Designing a minibinder for the Culicoides sonorensis protein CSON000442

The surface covered on CSON000442, a protein from Culicoides sonorensis, is mostly helical, with nonpolar side chains lying among charged and small polar ones. The binder is a 66-residue helical miniprotein. All structures here are computed, and the effect of each replacement is judged from the predicted interface, not measured.

Target sequence: MGYDSFKQISMSEESFEQLAGVLRSKCMRVLKIKPEIPLAIADGELDENNRDAKCYVQCIMETLKIMDKKGKITYLKSIQDTYIPDDWKESFGNAYKMCVGVANNAKQSDKCESAYIWWKCYYDNNPDYFFP

Starting binder sequence: QDEEEEEMYDLIYMAPSILKDMKESTDPEEREDNMKIILFLLKQLVKKFPDNPVVKRAVIEILSSV

Predicted starting complex, target first:
Amino acid sequence: MGYDSFKQISMSEESFEQLAGVLRSKCMRVLKIKPEIPLAIADGELDENNRDAKCYVQCIMETLKIMDKKGKITYLKSIQDTYIPDDWKESFGNAYKMCVGVANNAKQSDKCESAYIWWKCYYDNNPDYFFP
Amino acid sequence: QDEEEEEMYDLIYMAPSILKDMKESTDPEEREDNMKIILFLLKQLVKKFPDNPVVKRAVIEILSSV
């Protein structure tokens, strides 16, 4: 009862990898970017002068509804609690929640630049950093 | 209890929003990618709330719209 029930509720790393793969594939195709960009971002490398990389982060955020079409960033507890593996859930959630305010308060009208502000905050404040 | 209901309603809101994006796209590959994301989200929603009638109705409505 308990072990099987927890397994059914918790997101496994394999399930998260499937979701991440779909998100990555979609955003590379929509933006016509090469896999070097998502690979670098996954390693924590995002050149602030690389607009394609910033727009990739924006695409991931908008696809998951973290950012709306007008560029407003919203904390969605469901992202943290349902789709993030248990080992990463707390550190991800803390950074995500904090950085919503940071990015929105910057009042950046360009969605890709706003996504970069969020990403930089998230990277700097998540000791268990990961990104699709 | 209240946190679980908030999470449930966040998920129910999220899937229709992605479905709307899928229906507005004219690119067949983008539509397929959005479909995969929707199906993944619905599977997690059903797993998290297996006997919830609001969830069951929302899933049926979303799947009927696809």

Each step alters the current lead, the best binder so far. At first this is the starting design, which has no reliably predicted position on the target.

What do L11Y and D21Q do together in the binder's first helix? The pair is predicted to bind worse. It adds an aromatic ring and removes a negative charge, but neither version docks convincingly, so contacts cannot explain the loss.

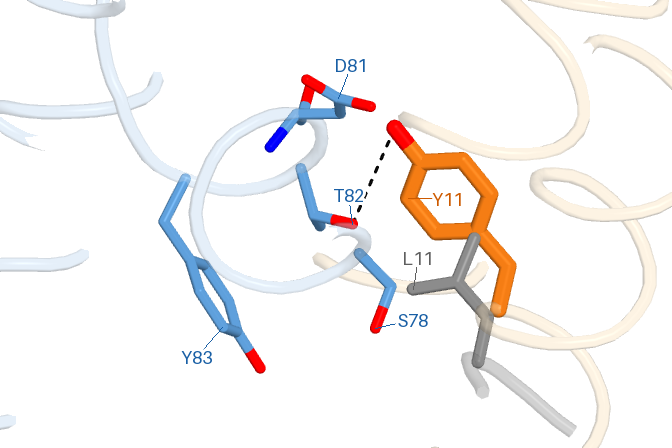
L11Y is shown with target Ser78, Asp81, Thr82 and Tyr83, with the old side chain gray, the new one orange and target residues blue. Each close-up shows one of several predicted models, with close polar atoms joined by dashes; a bond that most other predictions lack is treated as absent in the text.

How do E3F and I18L fare in the same helix? They perform about as well as the start in silico and are not kept. Binder Phe3 grazes target Lys77 and Asp81, and binder Leu18 rests against target Lys65, but these contacts bring no evident advantage.

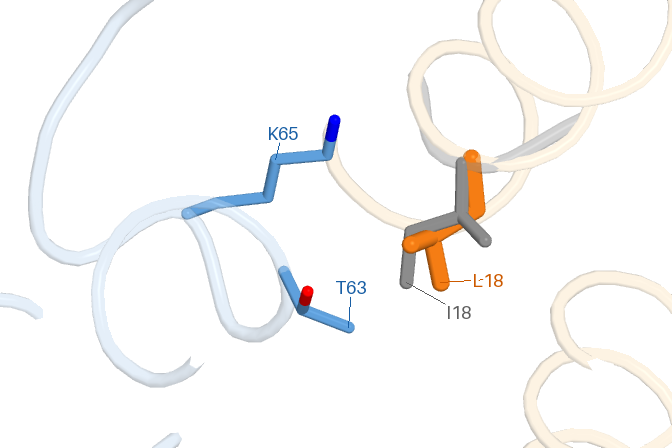
I18L is shown with target Thr63 and Lys65.

What if D21R reverses a charge in the first helix? This replacement is expected to hurt. The binder's placement remains uncertain, so no particular contact can be blamed.

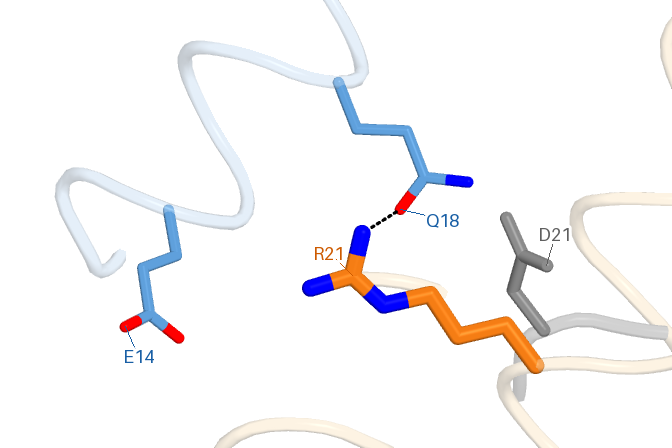
D21R is shown with target Glu14 and Gln18, with the old binder overlaid on the new pose.

What about D21E at that position? Predicted binding is about the same, and Asp21 stays. There is still no dependable pose, but since both variants lacking the acid fare worse, one with a second replacement, a negative charge may be preferred here.

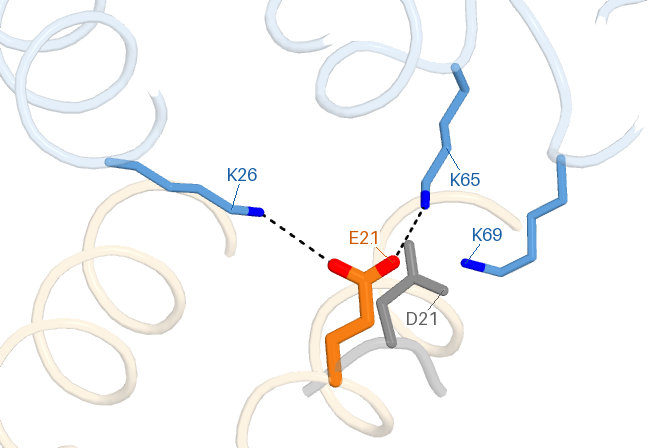
D21E is shown with target Lys26, Lys65 and Lys69.

How does D10E, also in the first helix, compare with the start? The two are roughly level in silico. Lengthening the acid by one carbon leaves the docking unresolved.

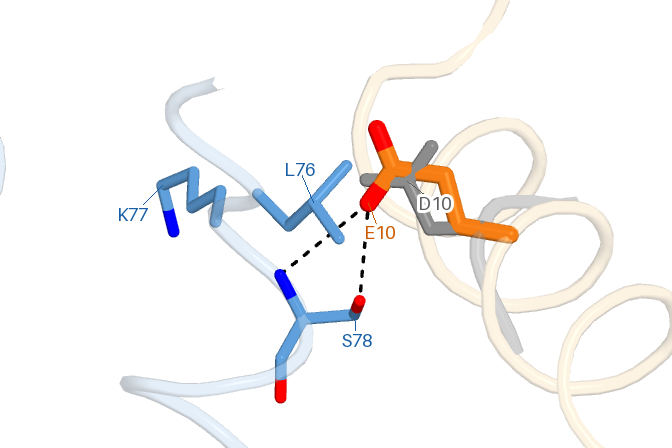
D10E is shown with target Leu76, Lys77 and Ser78.

What comes of pairing E3Y in the first helix with I37L in the second? The step is expected to make little difference. With a new aromatic ring and a reshaped nonpolar side chain, the binder still finds no definite position.

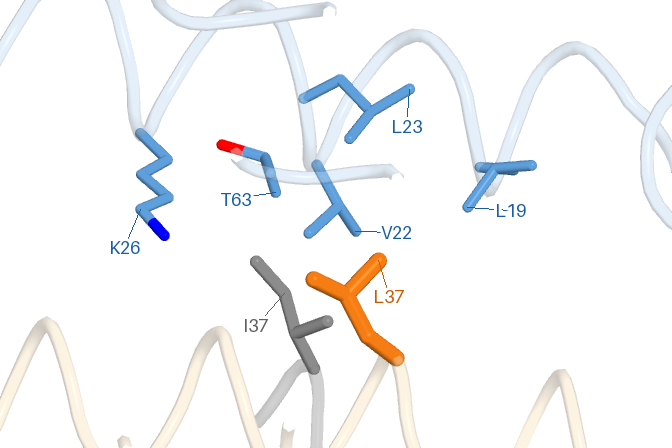
I37L is shown with target Leu19, Val22, Leu23, Lys26 and Thr63.

What does E7R do in the first helix? It is predicted to bind much like the start, which remains the current lead. Trading a negative charge for a positive one does not settle the pose.

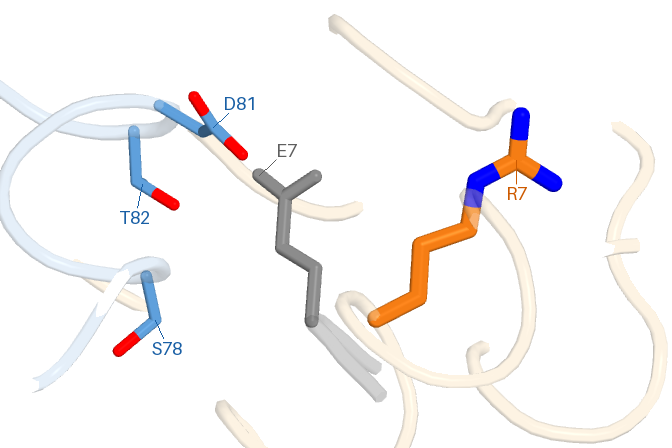
E7R is shown with target Ser78, Asp81 and Thr82.

And what does E7I do? It is predicted to bind far better and becomes the current lead. The binder now has a defined pose, with its Ile7 against target Lys77, Ser78 and Asp81. These residues are polar, but their carbon atoms offer a packing surface. Since arginine brings no gain, the benefit probably comes from a compact nonpolar side chain rather than simply from losing the acid.

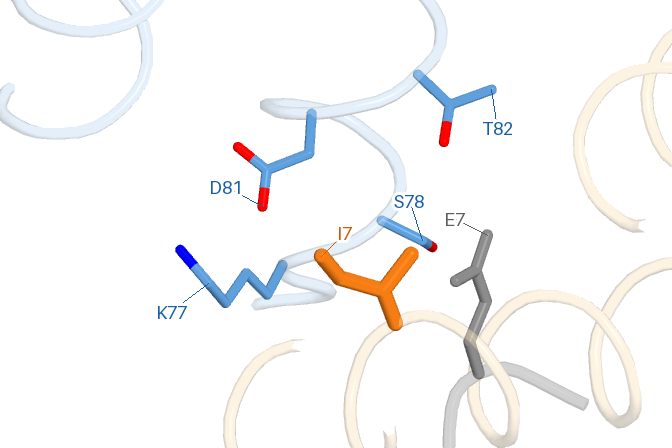
E7I is shown with target Lys77, Ser78, Asp81 and Thr82.

What follows from L63V in the third helix? It underperforms in silico and is dropped. Binder Leu63 lies against target Phe6, whereas the shorter valine keeps no stable contact. Binder Lys43 and Val46 also lose Phe6, and Lys43 loses its salt bridge to target Glu14, suggesting that leucine's reach helps hold this whole patch together.

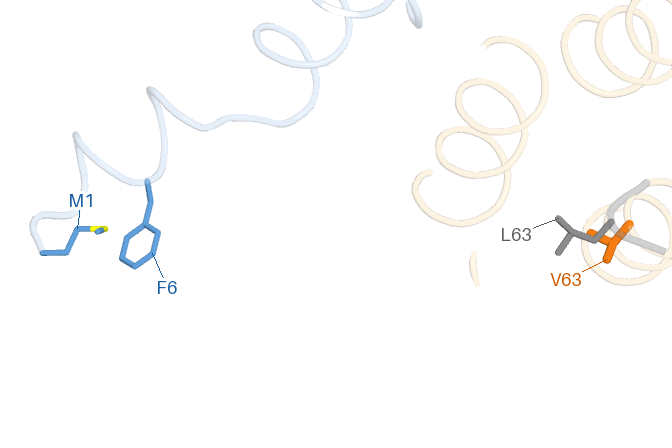
L63V is shown with target Met1 and Phe6.

What happens when D10E is combined with E29Q and E30D in the second helix? The trio is expected to help greatly, and all three are carried forward. Binder Asp10 already touches target Ser78 and hydrogen bonds to the backbone of target Lys77. The longer Glu10 keeps these contacts, reaches target Leu76, and adds hydrogen bonds to Ser78's backbone and side chain.

Binder Asp30 forms a salt bridge with target Lys26, where Glu30 only leaned on target Lys26 and Val30. Binder Gln29 still touches target Arg29 but lacks Glu29's salt bridge to it, while binder Asp27 gains one. Better-placed polar groups plausibly explain the gain, though no replacement can be credited individually, and D10E alone made little difference to the start.

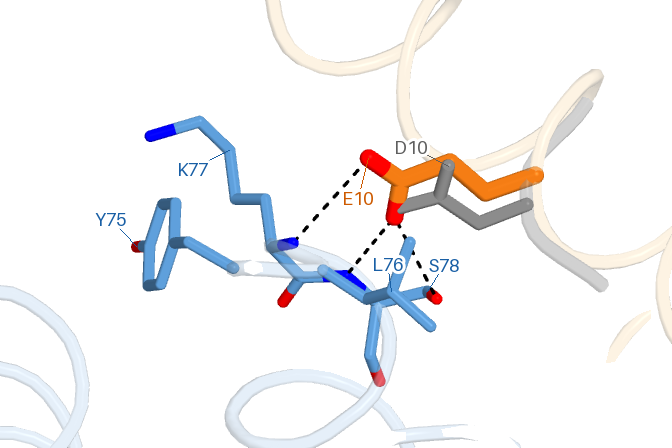
D10E is shown with target Tyr75, Leu76, Lys77 and Ser78.

How do N34G and K47E in the second helix fare alongside L63N in the third? This design is predicted to bind far worse and is set aside. Binder Gly34 loses asparagine's faint contact with target Lys26, and binder Asn63 loses leucine's hold on target Phe6. Binder Lys47 skims target Ser10, Met11, Ser12 and Glu14, while Glu47 skims target Ile9 and Ser10.

Elsewhere, binder Leu41 settles against target Tyr83, but binder Asp30 loses its salt bridge, and binder Ile37 and Phe40 part from target Leu23 and Glu14, respectively. Losing Phe6 echoes L63V, although glycine's tendency to loosen helices or the reversed charge could also contribute.

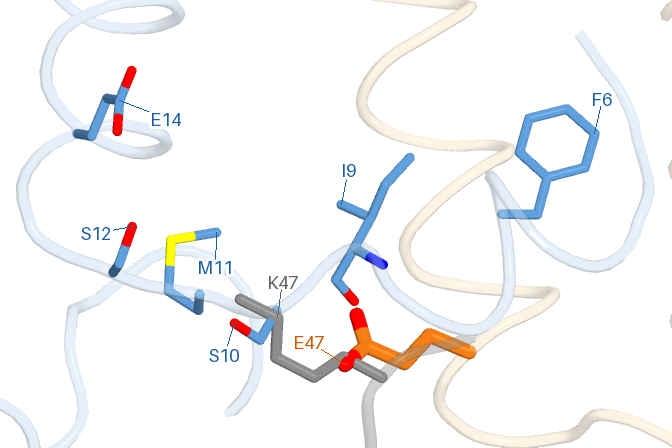
K47E is shown with target Phe6, Ile9, Ser10, Met11, Ser12 and Glu14.

What is the effect of N34F alone? Predicted binding hardly changes, so Asn34 stays. The ring lies against target Lys26, which asparagine only brushes, and binder Leu41 gains contact with target Tyr83. Extra contact evidently need not improve a design.

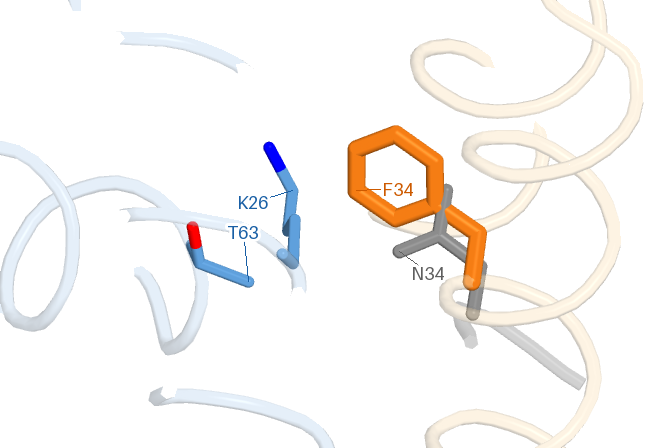
N34F is shown with target Lys26 and Thr63.

How does L41I in the second helix fare? It outperforms the current lead in silico and is kept. Both side chains only graze target Tyr83, so the contacts do not explain the gain. Isoleucine's different branching might alter packing within the binder.

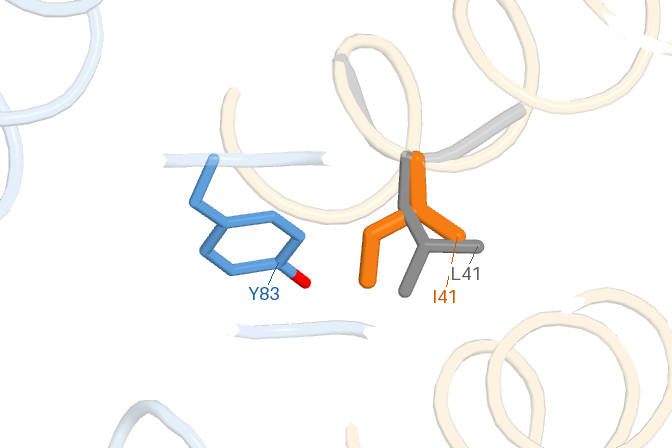
L41I is shown with target Tyr83.

What do M14I in the first helix and M35R in the second bring? The pair is predicted to bind better, and both join the current lead. Binder Ile14 touches target Lys65 as methionine did, and binder position 35 has no lasting target contact in either form. Binder Glu10 loses its packing against target Lys77, and binder Asp21 its salt bridge to target Lys69. The contacts leave the gain unexplained, and either replacement could be responsible.

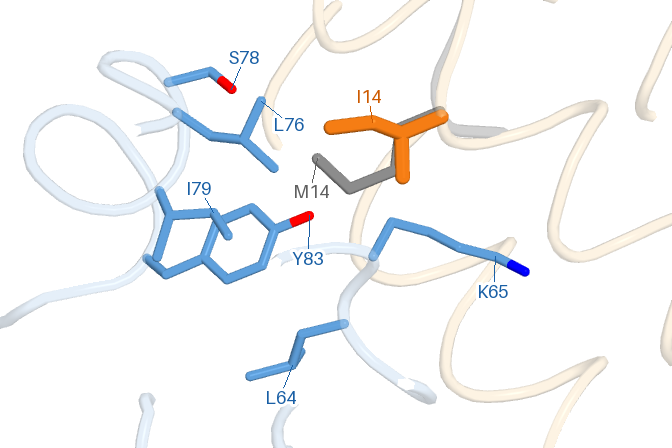
M14I is shown with target Leu64, Lys65, Leu76, Ser78, Ile79 and Tyr83.

What results from Q29M in the second helix? It is expected to have little effect and is not adopted. Like glutamine, binder Met29 lies against target Arg29, and a new hydrogen bond from its backbone to that arginine brings no clear benefit.

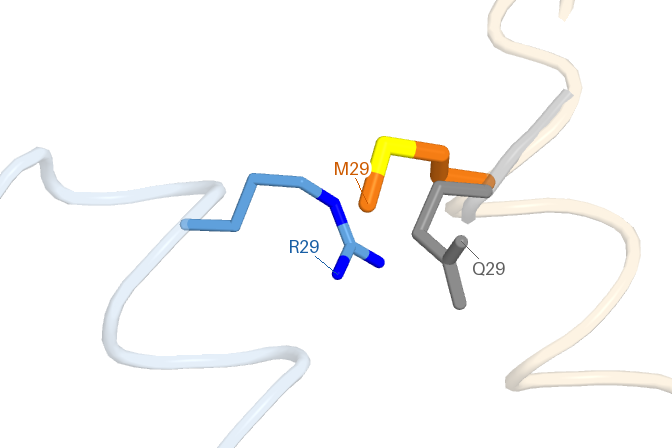
Q29M is shown with target Arg29.

What about Q29A and K47R in the second helix, with D51G in the following loop? They roughly match the current lead in silico and are not kept. Binder Ala29 still touches target Arg29. Where binder Lys47 rests on target Ser10, Arg47 also reaches target Glu13, hydrogen bonding to both backbones and to target Ser15. However, target Lys7 loses its salt bridge with binder Asp51 and its hydrogen bond to the backbone of binder Pro50. Gains and losses may cancel.

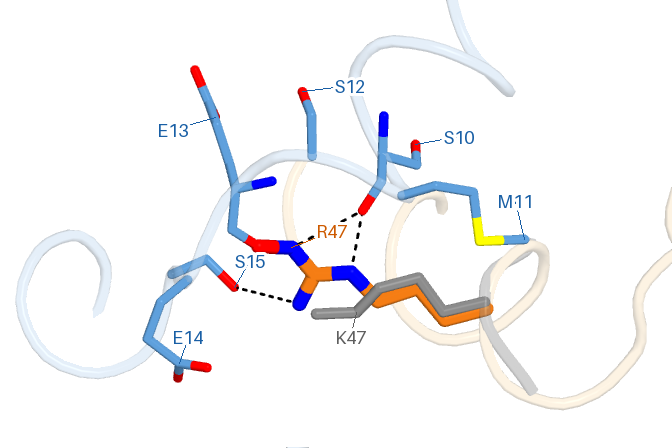
K47R is shown with target Ser10, Met11, Ser12, Glu13, Glu14 and Ser15.

The best design overall carries E7I, D10E, M14I, E29Q, E30D, M35R and L41I. It is predicted to bind far better than the start, with a confidently modelled interface.

Final binder sequence: QDEEEEIMYELIYIAPSILKDMKESTDPQDREDNRKIILFILKQLVKKFPDNPVVKRAVIEILSSV

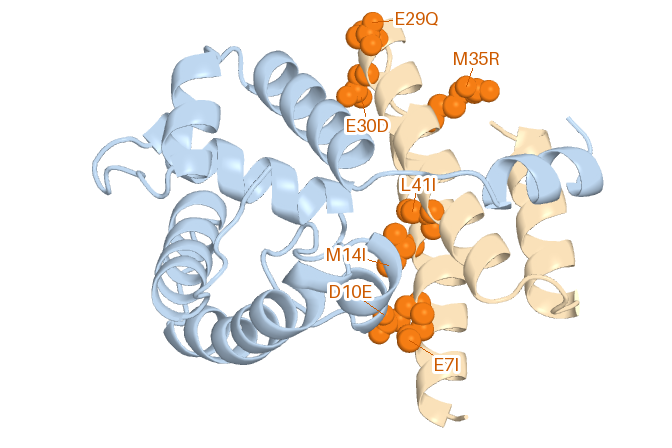
The final complex is shown with the target pale blue, the binder pale orange and side chains that differ from the start as orange spheres.

In the binder's first helix, the predictions favor a compact nonpolar residue at position 7, against target Lys77, Ser78 and Asp81, the clearest gain from a single replacement. Nearby, binder Glu10 hydrogen bonds to target Lys77 and Ser78, and binder Leu11 covers target Ser78 and Tyr83. Binder Ile14, Ser17 and Ile18 gather around target Lys65, which forms a salt bridge with binder Asp21.

In the second helix, the favored design sets binder Asp30 and Asp33, with Asp27 in the preceding loop, against target Lys26 and Arg29. Nonpolar binder Ile37 and Phe40 cover target Leu19, binder Lys43 pairs with target Glu14, and isoleucine is preferred to leucine at binder position 41. Binder Leu42 and Val46 join Val59 and Leu63 of the third helix around target Phe6. Binder position 29 appears tolerant, and aromatic bulk at position 34 offers no clear gain.

The predictions argue against a charged residue at binder position 7, arginine at 21 and shortening Leu63. They also disfavor combining Gly34, Glu47 and Asn63 in the binder. Overall, they favor nonpolar side chains at binder positions 7 and 63, with acids placed to meet the target's backbone and basic side chains.